Mutating a nanobody against an enterococcal PASTA domain protein

The target was a PASTA domain-containing protein from Enterococcus, possibly just one domain of it: MKLVTEKVFSQSISLDSVVSQQTAAGTKIARQEEMKVQISKGKPLVVPNYANYTLEEARELSGKISAVLKSTYSETIPFGHFISQNIAAGTELDEKDNPPTIEVVYSEGRPYVKDLRKNTLEGDLPKLFFETYSSKGANITYDVYYLDSDQPKGTVVEMSSYGEYLPLNANLTIGISLGNIQPAADSPATANEPKEEEQPEEAD

The starting nanobody, numbered sequentially rather than by an antibody scheme, was: QVQLQESGGGLVQPGGSLRLSCAASGDVSSIRLIGWYRQSPGKQRELVATIRSSGITNHVYSVKGRFTISRENAKNAWYLQMNSLKPEDTGVYYCHAYLTRYDHSWGQGTQVTVSS

Folding the sequences together gives this model.
């Protein structure tokens, strides 16, 4: 007689206890016949259906299943709503088998462009755009140009879009201060005095 | 270097239309970006729209759907078609040509007045 064991999940039978046996006690066993026995693995870890949870609710879920919550922009799925999970809901996992981390993706909504003028330096743009957009699945790029300004050299002073939502693919034109106009103690003239002032031109 | 001259401004009623023109001379083939700017009474000059040499255009939110920047390479000219004009669109409109960090120019401006 040869015992063949199979491990199965059980809600009620403790780990390593017998769940069932194929052959009842007292049964005559033919020569070379195998006796099959089922041994409990204990209770399974069941992968949640994250589609039933908002992002905030999912953050509050606790338990033995490890999850990483990611976000991506979407033109159709509202902010905070479920997009996908990489391991199907209802999947049974064995805690002892080093279960994988569940990756869950929620919508960031549509990308929004803040007004960066007078608050941002040219050198900060690559990191800002990567962290705000590219890392979350929006292809929002920019090209810079330079113009005369009284703002410190390198300051963002113009933007082709700000204070609005963008499509997932967009390109911005961003103007950067040359810092070559003296900050005026005299503010720009009012609309009622549009005089040309002769300023010394920089000689080249 | 380039020289720029705006034209096409004027007085219009609210809801009216104007087309501004920016004519360029000089090293026109080196222009990388044309921008339209406006200066309203008591305010600093602000961007309205851009067009790159590649043809890519951008318009600020307050004018989207109403204004359209375009170019006609054969005439070395750029345009700002302004529809559905509002009183807050009143101001002096300037074109700006960007060639390099060290070579960019402004036009002298053209007045747009939107009032009853």
């Amino acid at each position: 007689m040869k015992l063949v064991t199979e491990k199965v999940f059980s809600q009620s039978i403790s780990l390593d206890s017998v769940v069932s046996q194929q052959t009842a006690a007292g049964t005559k066993i033919a020569r070379q016949e195998e006796m099959k026995v089922q041994i409990s693995k204990g209770k399974p870890l069941v992968v949640p259906n994250y589609a039933n949870y908002t992002l905030e609710e999912a953050r509050e879920l606790s338990g033995k299943i490890s999850a990483v919550l990611k976000s991506t922009y979407s033109e159709t799925i509202p902010f905070g709503h479920f997009i996908s999970q990489n391991i199907a809901a209802g999947t049974e996992l064995d805690e002892k088998d080093n279960p994988p981390t569940i990756e869950v993706v929620y919508s960031e909504g549509r990308p929004y462009v803040k007004d960066l003028r007078k608050n941002t330096l040219e050198g900060d743009l690559p990191k800002l755009f990567f962290e705000t957009y590219s890392s979350k699945g929006a292809n929002i790029t920019y090209d810079v140009y330079y113009l005369d300004s009284d703002q410190p050299k390198g300051t963002v002073v113009e933007m082709s879009s700000y204070g609005e939502y963008l499509p997932l693919n967009a390109n911005l034109t961003i103007g950067i201060s040359l810092g070559n106009i003296q900050p005026a103690a005299d503010s720009p003239a009012t609309a009622n005095e549009p005089k040309e002032e002769e300023q010394p031109e920089e000689a080249d | 270097q380039v020289q720029l001259q705006e034209s096409g401004g004027g007085l219009v009623q609210p809801g009216g239309s104007l087309r501004l023109s920016c004519a360029a001379s000089g090293d026109v083939s080196s222009i990388r970006l044309i921008g339209w700017y406006r200066q309203s009474p008591g305010k600093q000059r602000e961007l309205v729209a851009t067009i790159r040499s590649s043809g890519i255009t951008n318009h600020v939110y307050s004018v989207k759907g109403r204004f359209t920047i375009s170019r006609e390479n054969a005439k070395n000219a750029w345009y700002l078609q302004m529809n559905s004009l509002k009183p807050e669109d009143t101001g002096v409109y300037y074109c700006h040509a960007y060639l390099t960090r060290y070579d960019h120019s402004w036009g002298q401006g053209t007045q747009v007045t939107v009032s009853s």

Every structure and effect described here comes from a computer's assessment of a predicted interface, and none was measured.

The first round tried R101D in the binder's CDR3 loop. R101 rested against target Y146, close to the like charge of target K153. Computed binding went down sharply. The variant could not be placed reliably on the target. An acid might seem a better neighbour for K153, but the arginine's length or charge apparently mattered more.

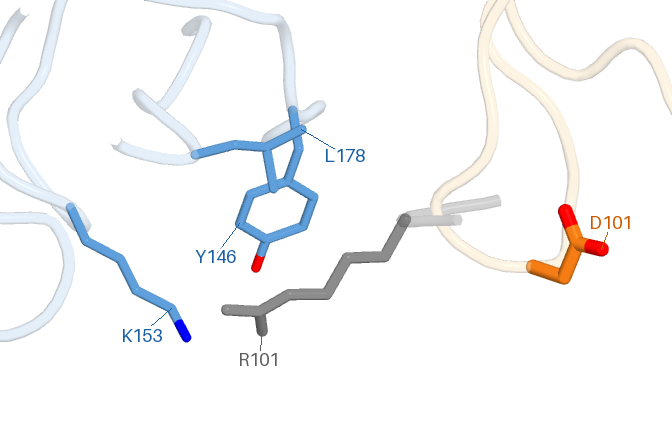
R101D is laid onto the earlier pose near target Y146, K153 and L178, with the old side chain gray, the new one orange and target residues blue. Here and below, any dashes link polar atoms that lie close in one sampled model; the description keeps to bonds found in a majority of the models.

Round two replaced the same arginine, beside target Y146 and K153, with a neutral residue: R101N. Predicted binding was greatly reduced, and the pose was again uncertain. A new negative charge therefore could not be the whole explanation for round one. Both replacements were short and lacked a positive charge, and either feature may have been responsible.

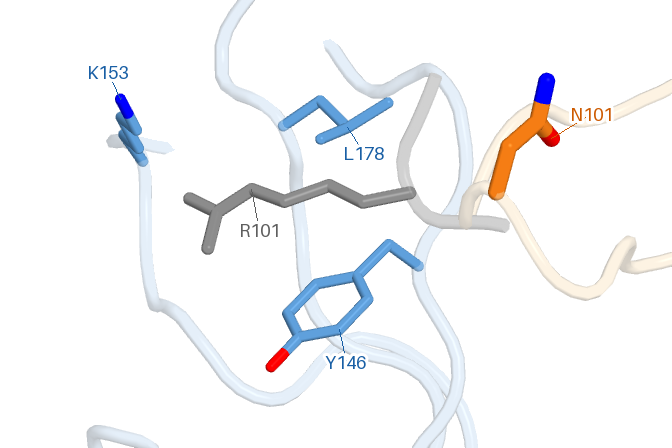
R101N is laid onto the earlier pose beside target Y146, K153 and L178.

Next came Y102K, at a CDR3 tyrosine with no consistent contact with the target. The modelled interface deteriorated badly, leaving no dependable pose. The contacts did not explain this, although the aromatic ring may have helped to shape the loop.

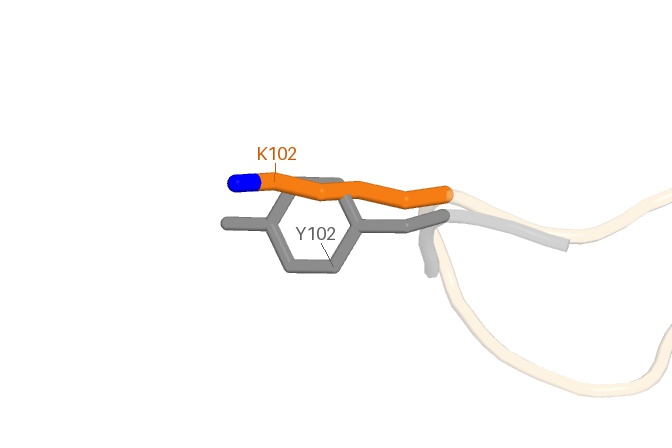
Y102K is laid onto the earlier pose, with no target residue near enough to draw.

Round four combined R52Y and Y98E. In CDR2, R52 formed a salt bridge with target D143 and a hydrogen bond with N171, while Y98 in CDR3 lay against target Y145 and Y146. Computed binding fell steeply, and no convincing complex emerged. The pair removed both a charge pairing and an aromatic contact, so the loss could not be assigned to either mutation.

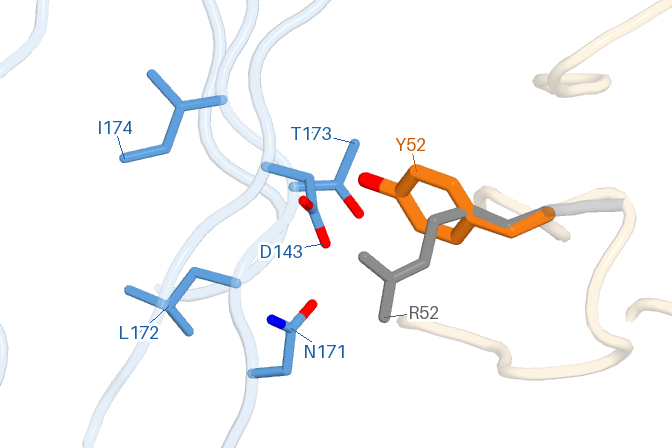
R52Y is laid onto the earlier pose among target D143, N171, L172, T173 and I174.

Round five paired I56R with H104N. I56 in CDR2 had no lasting partner, and H104 in CDR3 leaned on target L147 and L178. Predicted binding improved, and this became the best design so far. R56 lay against target N171 and hydrogen-bonded to it, while N104 only grazed Y146, L147, D148 and L178. Binder W106 gained contact with target L147, and binder L33 lost contact with target T173. A long polar side chain reaching N171 was a plausible benefit, but neither mutation was tested alone.

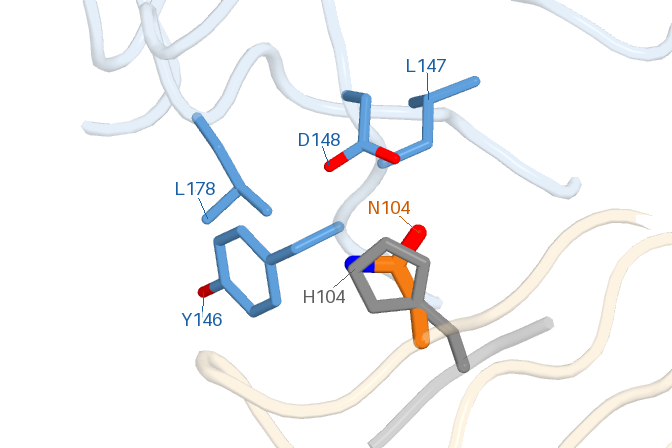
H104N is shown with target Y146, L147, D148 and L178.

Round six made the single mutation Y98I, at the ring that met target Y145 and Y146. The result was a large drop in computed binding, with no trustworthy pose. Isoleucine is hydrophobic but branched and compact, and it probably could not replace a broad, flat ring against two tyrosines.

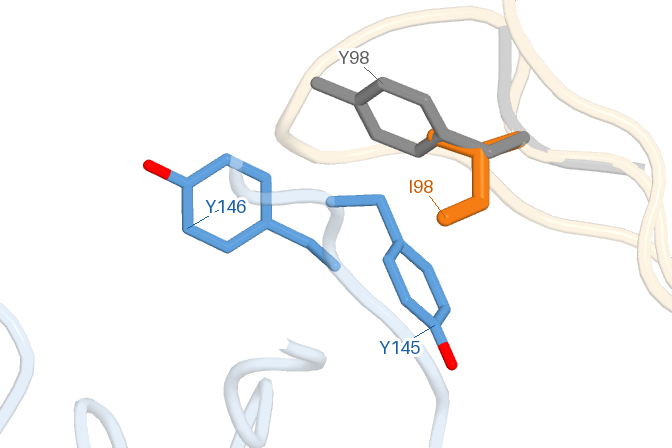
Y98I is laid onto the earlier pose next to target Y145 and Y146.

In round seven, R56L accompanied Y98L. R56 had hydrogen-bonded to target N171, and Y98 had touched target Y145 and Y146. The modelled interface deteriorated severely, and the binder's position became uncertain. Leucine could supply neither the side-chain hydrogen bond nor the ring. The result fitted a need for tyrosine at 98, though the two effects could not be separated.

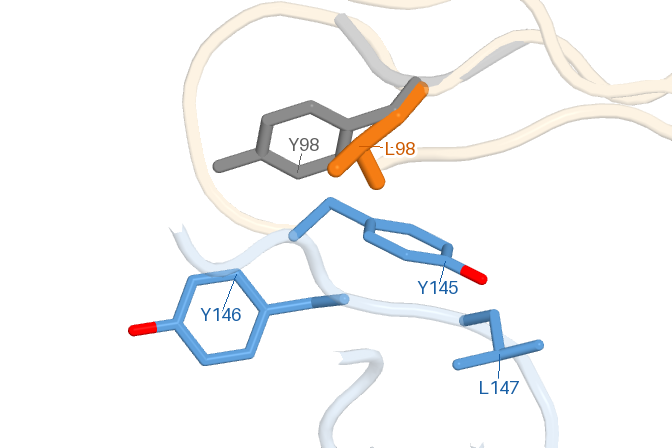
Y98L is laid onto the earlier pose by target Y145, Y146 and L147.

Round eight tested D103T, at a CDR3 aspartate that made no regular contact with the target. Computed binding went up, and the mutation was carried forward with I56R and H104N. T103 found no regular partner either, but its neighbour N104 now hydrogen-bonded to target D148. The benefit seemed indirect: threonine may have adjusted the loop, or removing an acid may have eased its approach to an acidic surface.

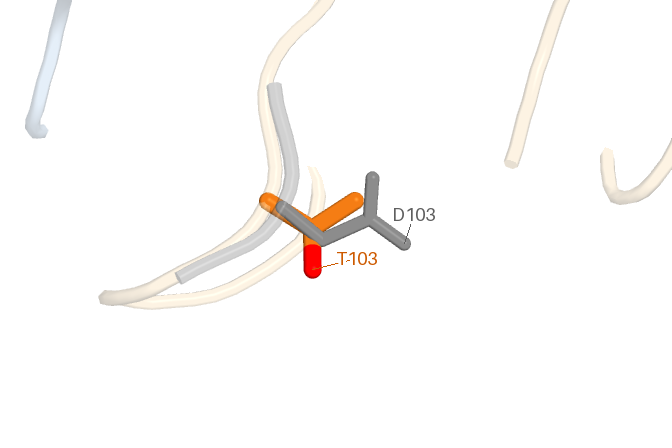
D103T is shown with no target residue close enough to appear.

Round nine brought together H96L and R101F in CDR3. H96 sat against target Y145. In the best design so far, R101 formed a salt bridge with target E122 and both touched and hydrogen-bonded to Y146. Predicted binding was much reduced, and the variant had no reliable placement. Both replacements gave up polar groups, and phenylalanine could not pair with E122, but their separate costs remained unknown.

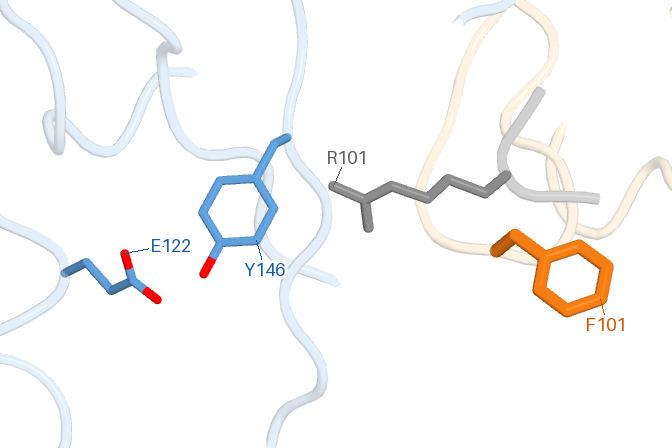
R101F is shown with target E122 and Y146.

Round ten tried R56S and N104H. By now R56 had a salt bridge with target D143 as well as its hydrogen bond to N171, and N104 touched target L147 and hydrogen-bonded to D148. Down went computed binding, by a wide margin, and the pose was left in doubt. Serine was probably too short to reach the arginine's partners. Histidine had been workable at 104 in the starting design, though it may have suited the altered loop less well.

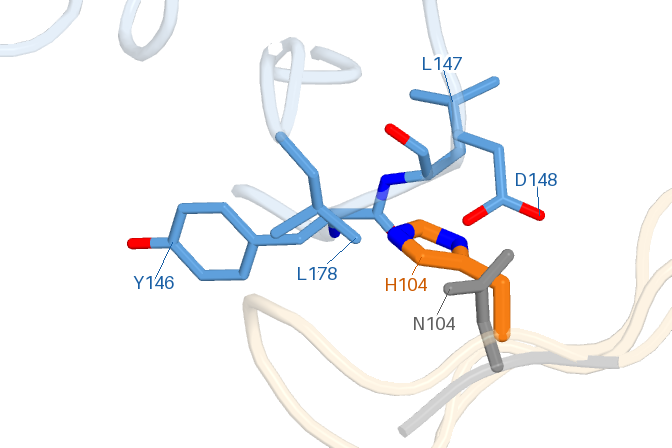
N104H is laid onto the earlier pose near target Y146, L147, D148 and L178.

Round eleven replaced three arginines through R52S, R56N and R101D. R52 and R56 both paired with target D143 and hydrogen-bonded to N171, R52 also bonded to T173, and R101 engaged target E122 and Y146. The modelled interface deteriorated markedly. The pose shifted, and none of the new residues held a consistent contact. Binder N104 traded its hydrogen bond with target D148 for one with the backbone of Y146. Losing so much positive charge against an acidic target was a likely cause.

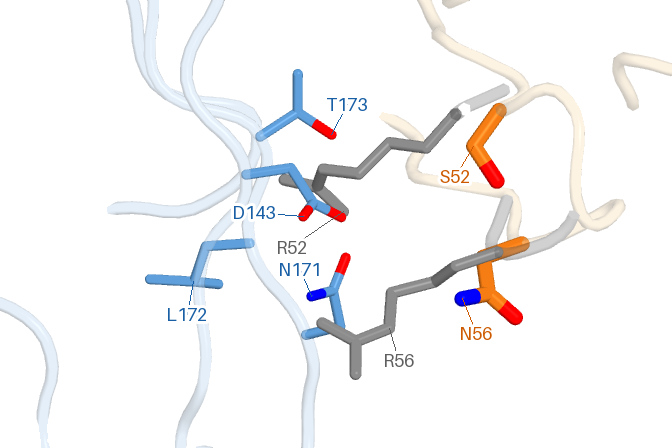
R52S and R56N are shown with target D143, N171, L172 and T173.

Round twelve combined R52T, Y102F and S105K. R52 had its salt bridge with target D143 and hydrogen bonds to N171 and T173, whereas Y102 and S105 had no stable partners. Predicted binding was improved, and all three mutations joined the best design so far. The pose shifted, with T52 resting against target D143, F102 meeting Y146, and K105 remaining without a stable partner. Binder R101 no longer lay against Y146, while binder N58 gained a hydrogen bond to target N171 and contact with L172. No one mutation could be credited, but the salt bridge from 52 was dispensable here, perhaps because R56 still paired with D143.

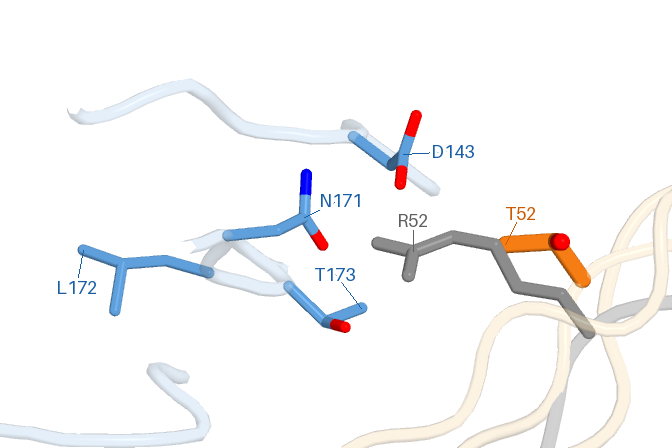
R52T is shown with target D143, N171, L172 and T173.

Round thirteen tested R56Y alone, at the arginine that paired with target D143 and lay against N171. Computed binding went down. Y56 kept the contact with N171 but could not form the salt bridge, and binder N58 lost its hydrogen bond to target T173. This suggested that the arginine contributed charge as well as bulk.

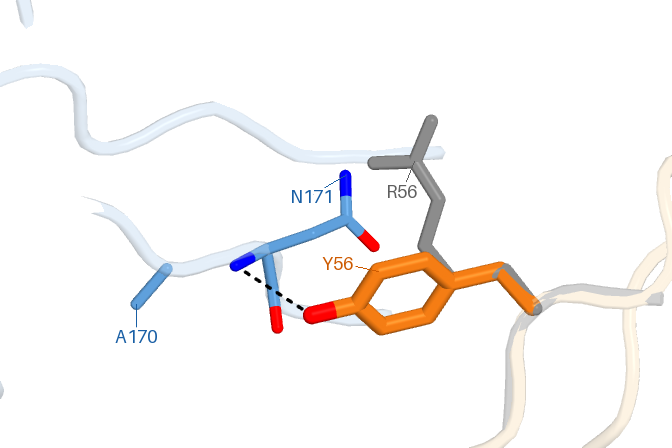
R56Y is shown near target A170 and N171, with the old binder laid onto the new pose.

The mutation in round fourteen was T50R, at a CDR2 threonine that touched and hydrogen-bonded to target T173. Predicted binding suffered a large reduction, and no credible pose remained. A much longer side chain probably crowded a spot where a small hydroxyl-bearing one had fitted, despite the target's many acids.

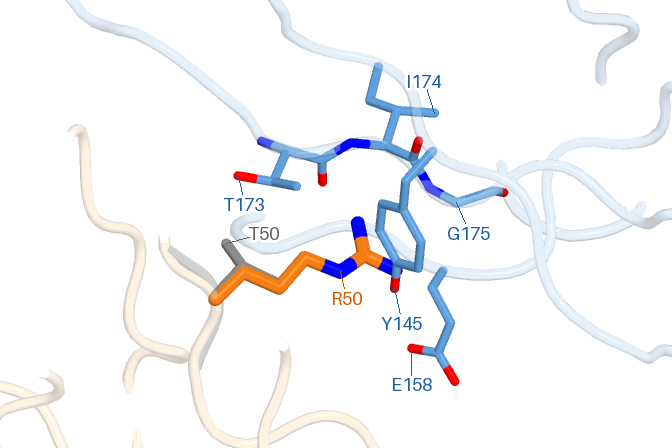
T50R is laid onto the earlier pose among target Y145, E158, T173, I174 and G175.

Round fifteen made R56K, N58I and F102L. R56 engaged target D143 and N171, and F102 met target Y146. N58 nestled against target S160, L172 and T173, with hydrogen bonds to N171 and T173. The modelled interface deteriorated greatly, and the binder could not be positioned with confidence. Lysine preserved the charge at 56, but the amide at 58 and the ring at 102 were gone. Any of the three could have contributed.

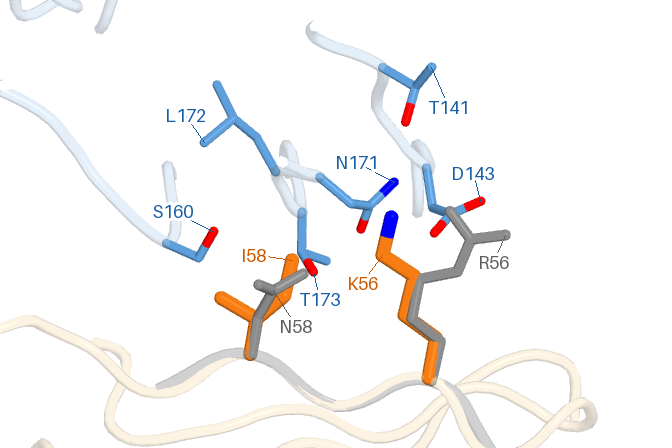
N58I and R56K are laid onto the earlier pose with target T141, D143, S160, N171, L172 and T173.

Round sixteen tried L33I, H59Y and N104G. L33 in CDR1 touched target Y145, and H59 in CDR2 only brushed S160. N104 lay against target L147 and hydrogen-bonded to D148, including its backbone. Computed binding dropped heavily, with no settled pose. Glycine removed the amide and may have loosened CDR3, but the other two mutations could also have mattered.

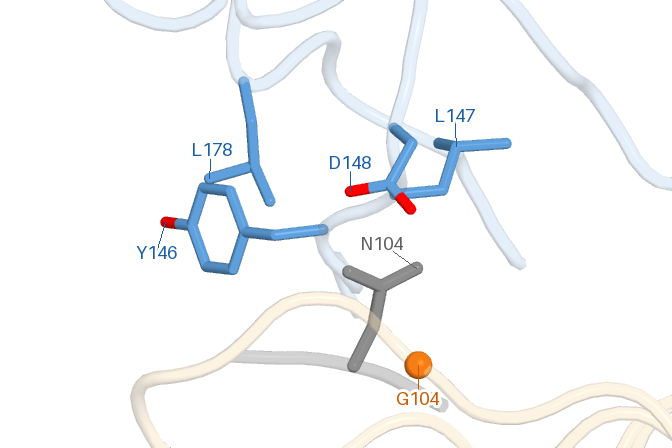
N104G is shown with target Y146, L147, D148 and L178.

The best design overall came from round twelve and carried R52T, I56R, Y102F, D103T, H104N and S105K. Its predicted binding was far better than that of the start, and its interface was modelled with confidence. Its sequence was: QVQLQESGGGLVQPGGSLRLSCAASGDVSSIRLIGWYRQSPGKQRELVATITSSGRTNHVYSVKGRFTISRENAKNAWYLQMNSLKPEDTGVYYCHAYLTRFTNKWGQGTQVTVSS

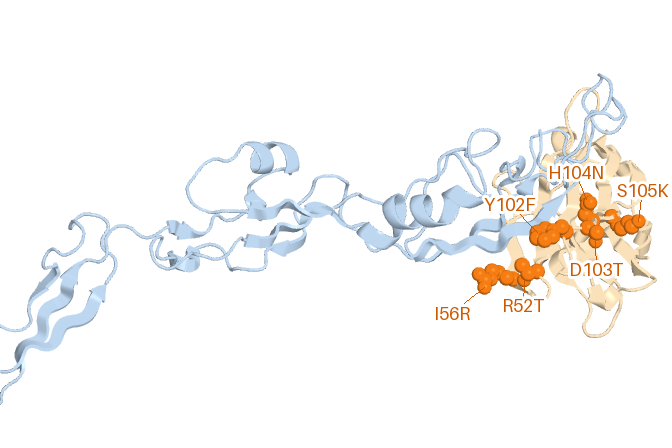
The final complex is shown with the target pale blue, the binder pale orange and the side chains that differ from the start as orange spheres.

The predictions favored a binder that covered target Y145, Y146 and L147 with rings and hydrophobic side chains. Binder L33, Y37, H96, Y98 and F102 did this, with the most direct evidence for tyrosine at 98 and some support for an aromatic residue at 102. Around that patch they favored well-placed polar groups: arginine at 56 for target D143, a small threonine at 50 for T173, asparagine at 58 for N171 and T173, and asparagine at 104 for D148. The two asparagines were only ever changed alongside other residues. The framework also took part, with Y37 and L47 against target E158, V60 against S160, Y61 and K64 at E164, and W106 at D148, although none of these was varied.

The predictions also favored threonine over aspartate at binder position 103, and keeping R101, although it was not among the final contacts and was never changed in that pose. They argued against replacing Y98 with an aliphatic residue, putting lysine at 102, crowding position 50, or stripping away the positive charge that faced D143.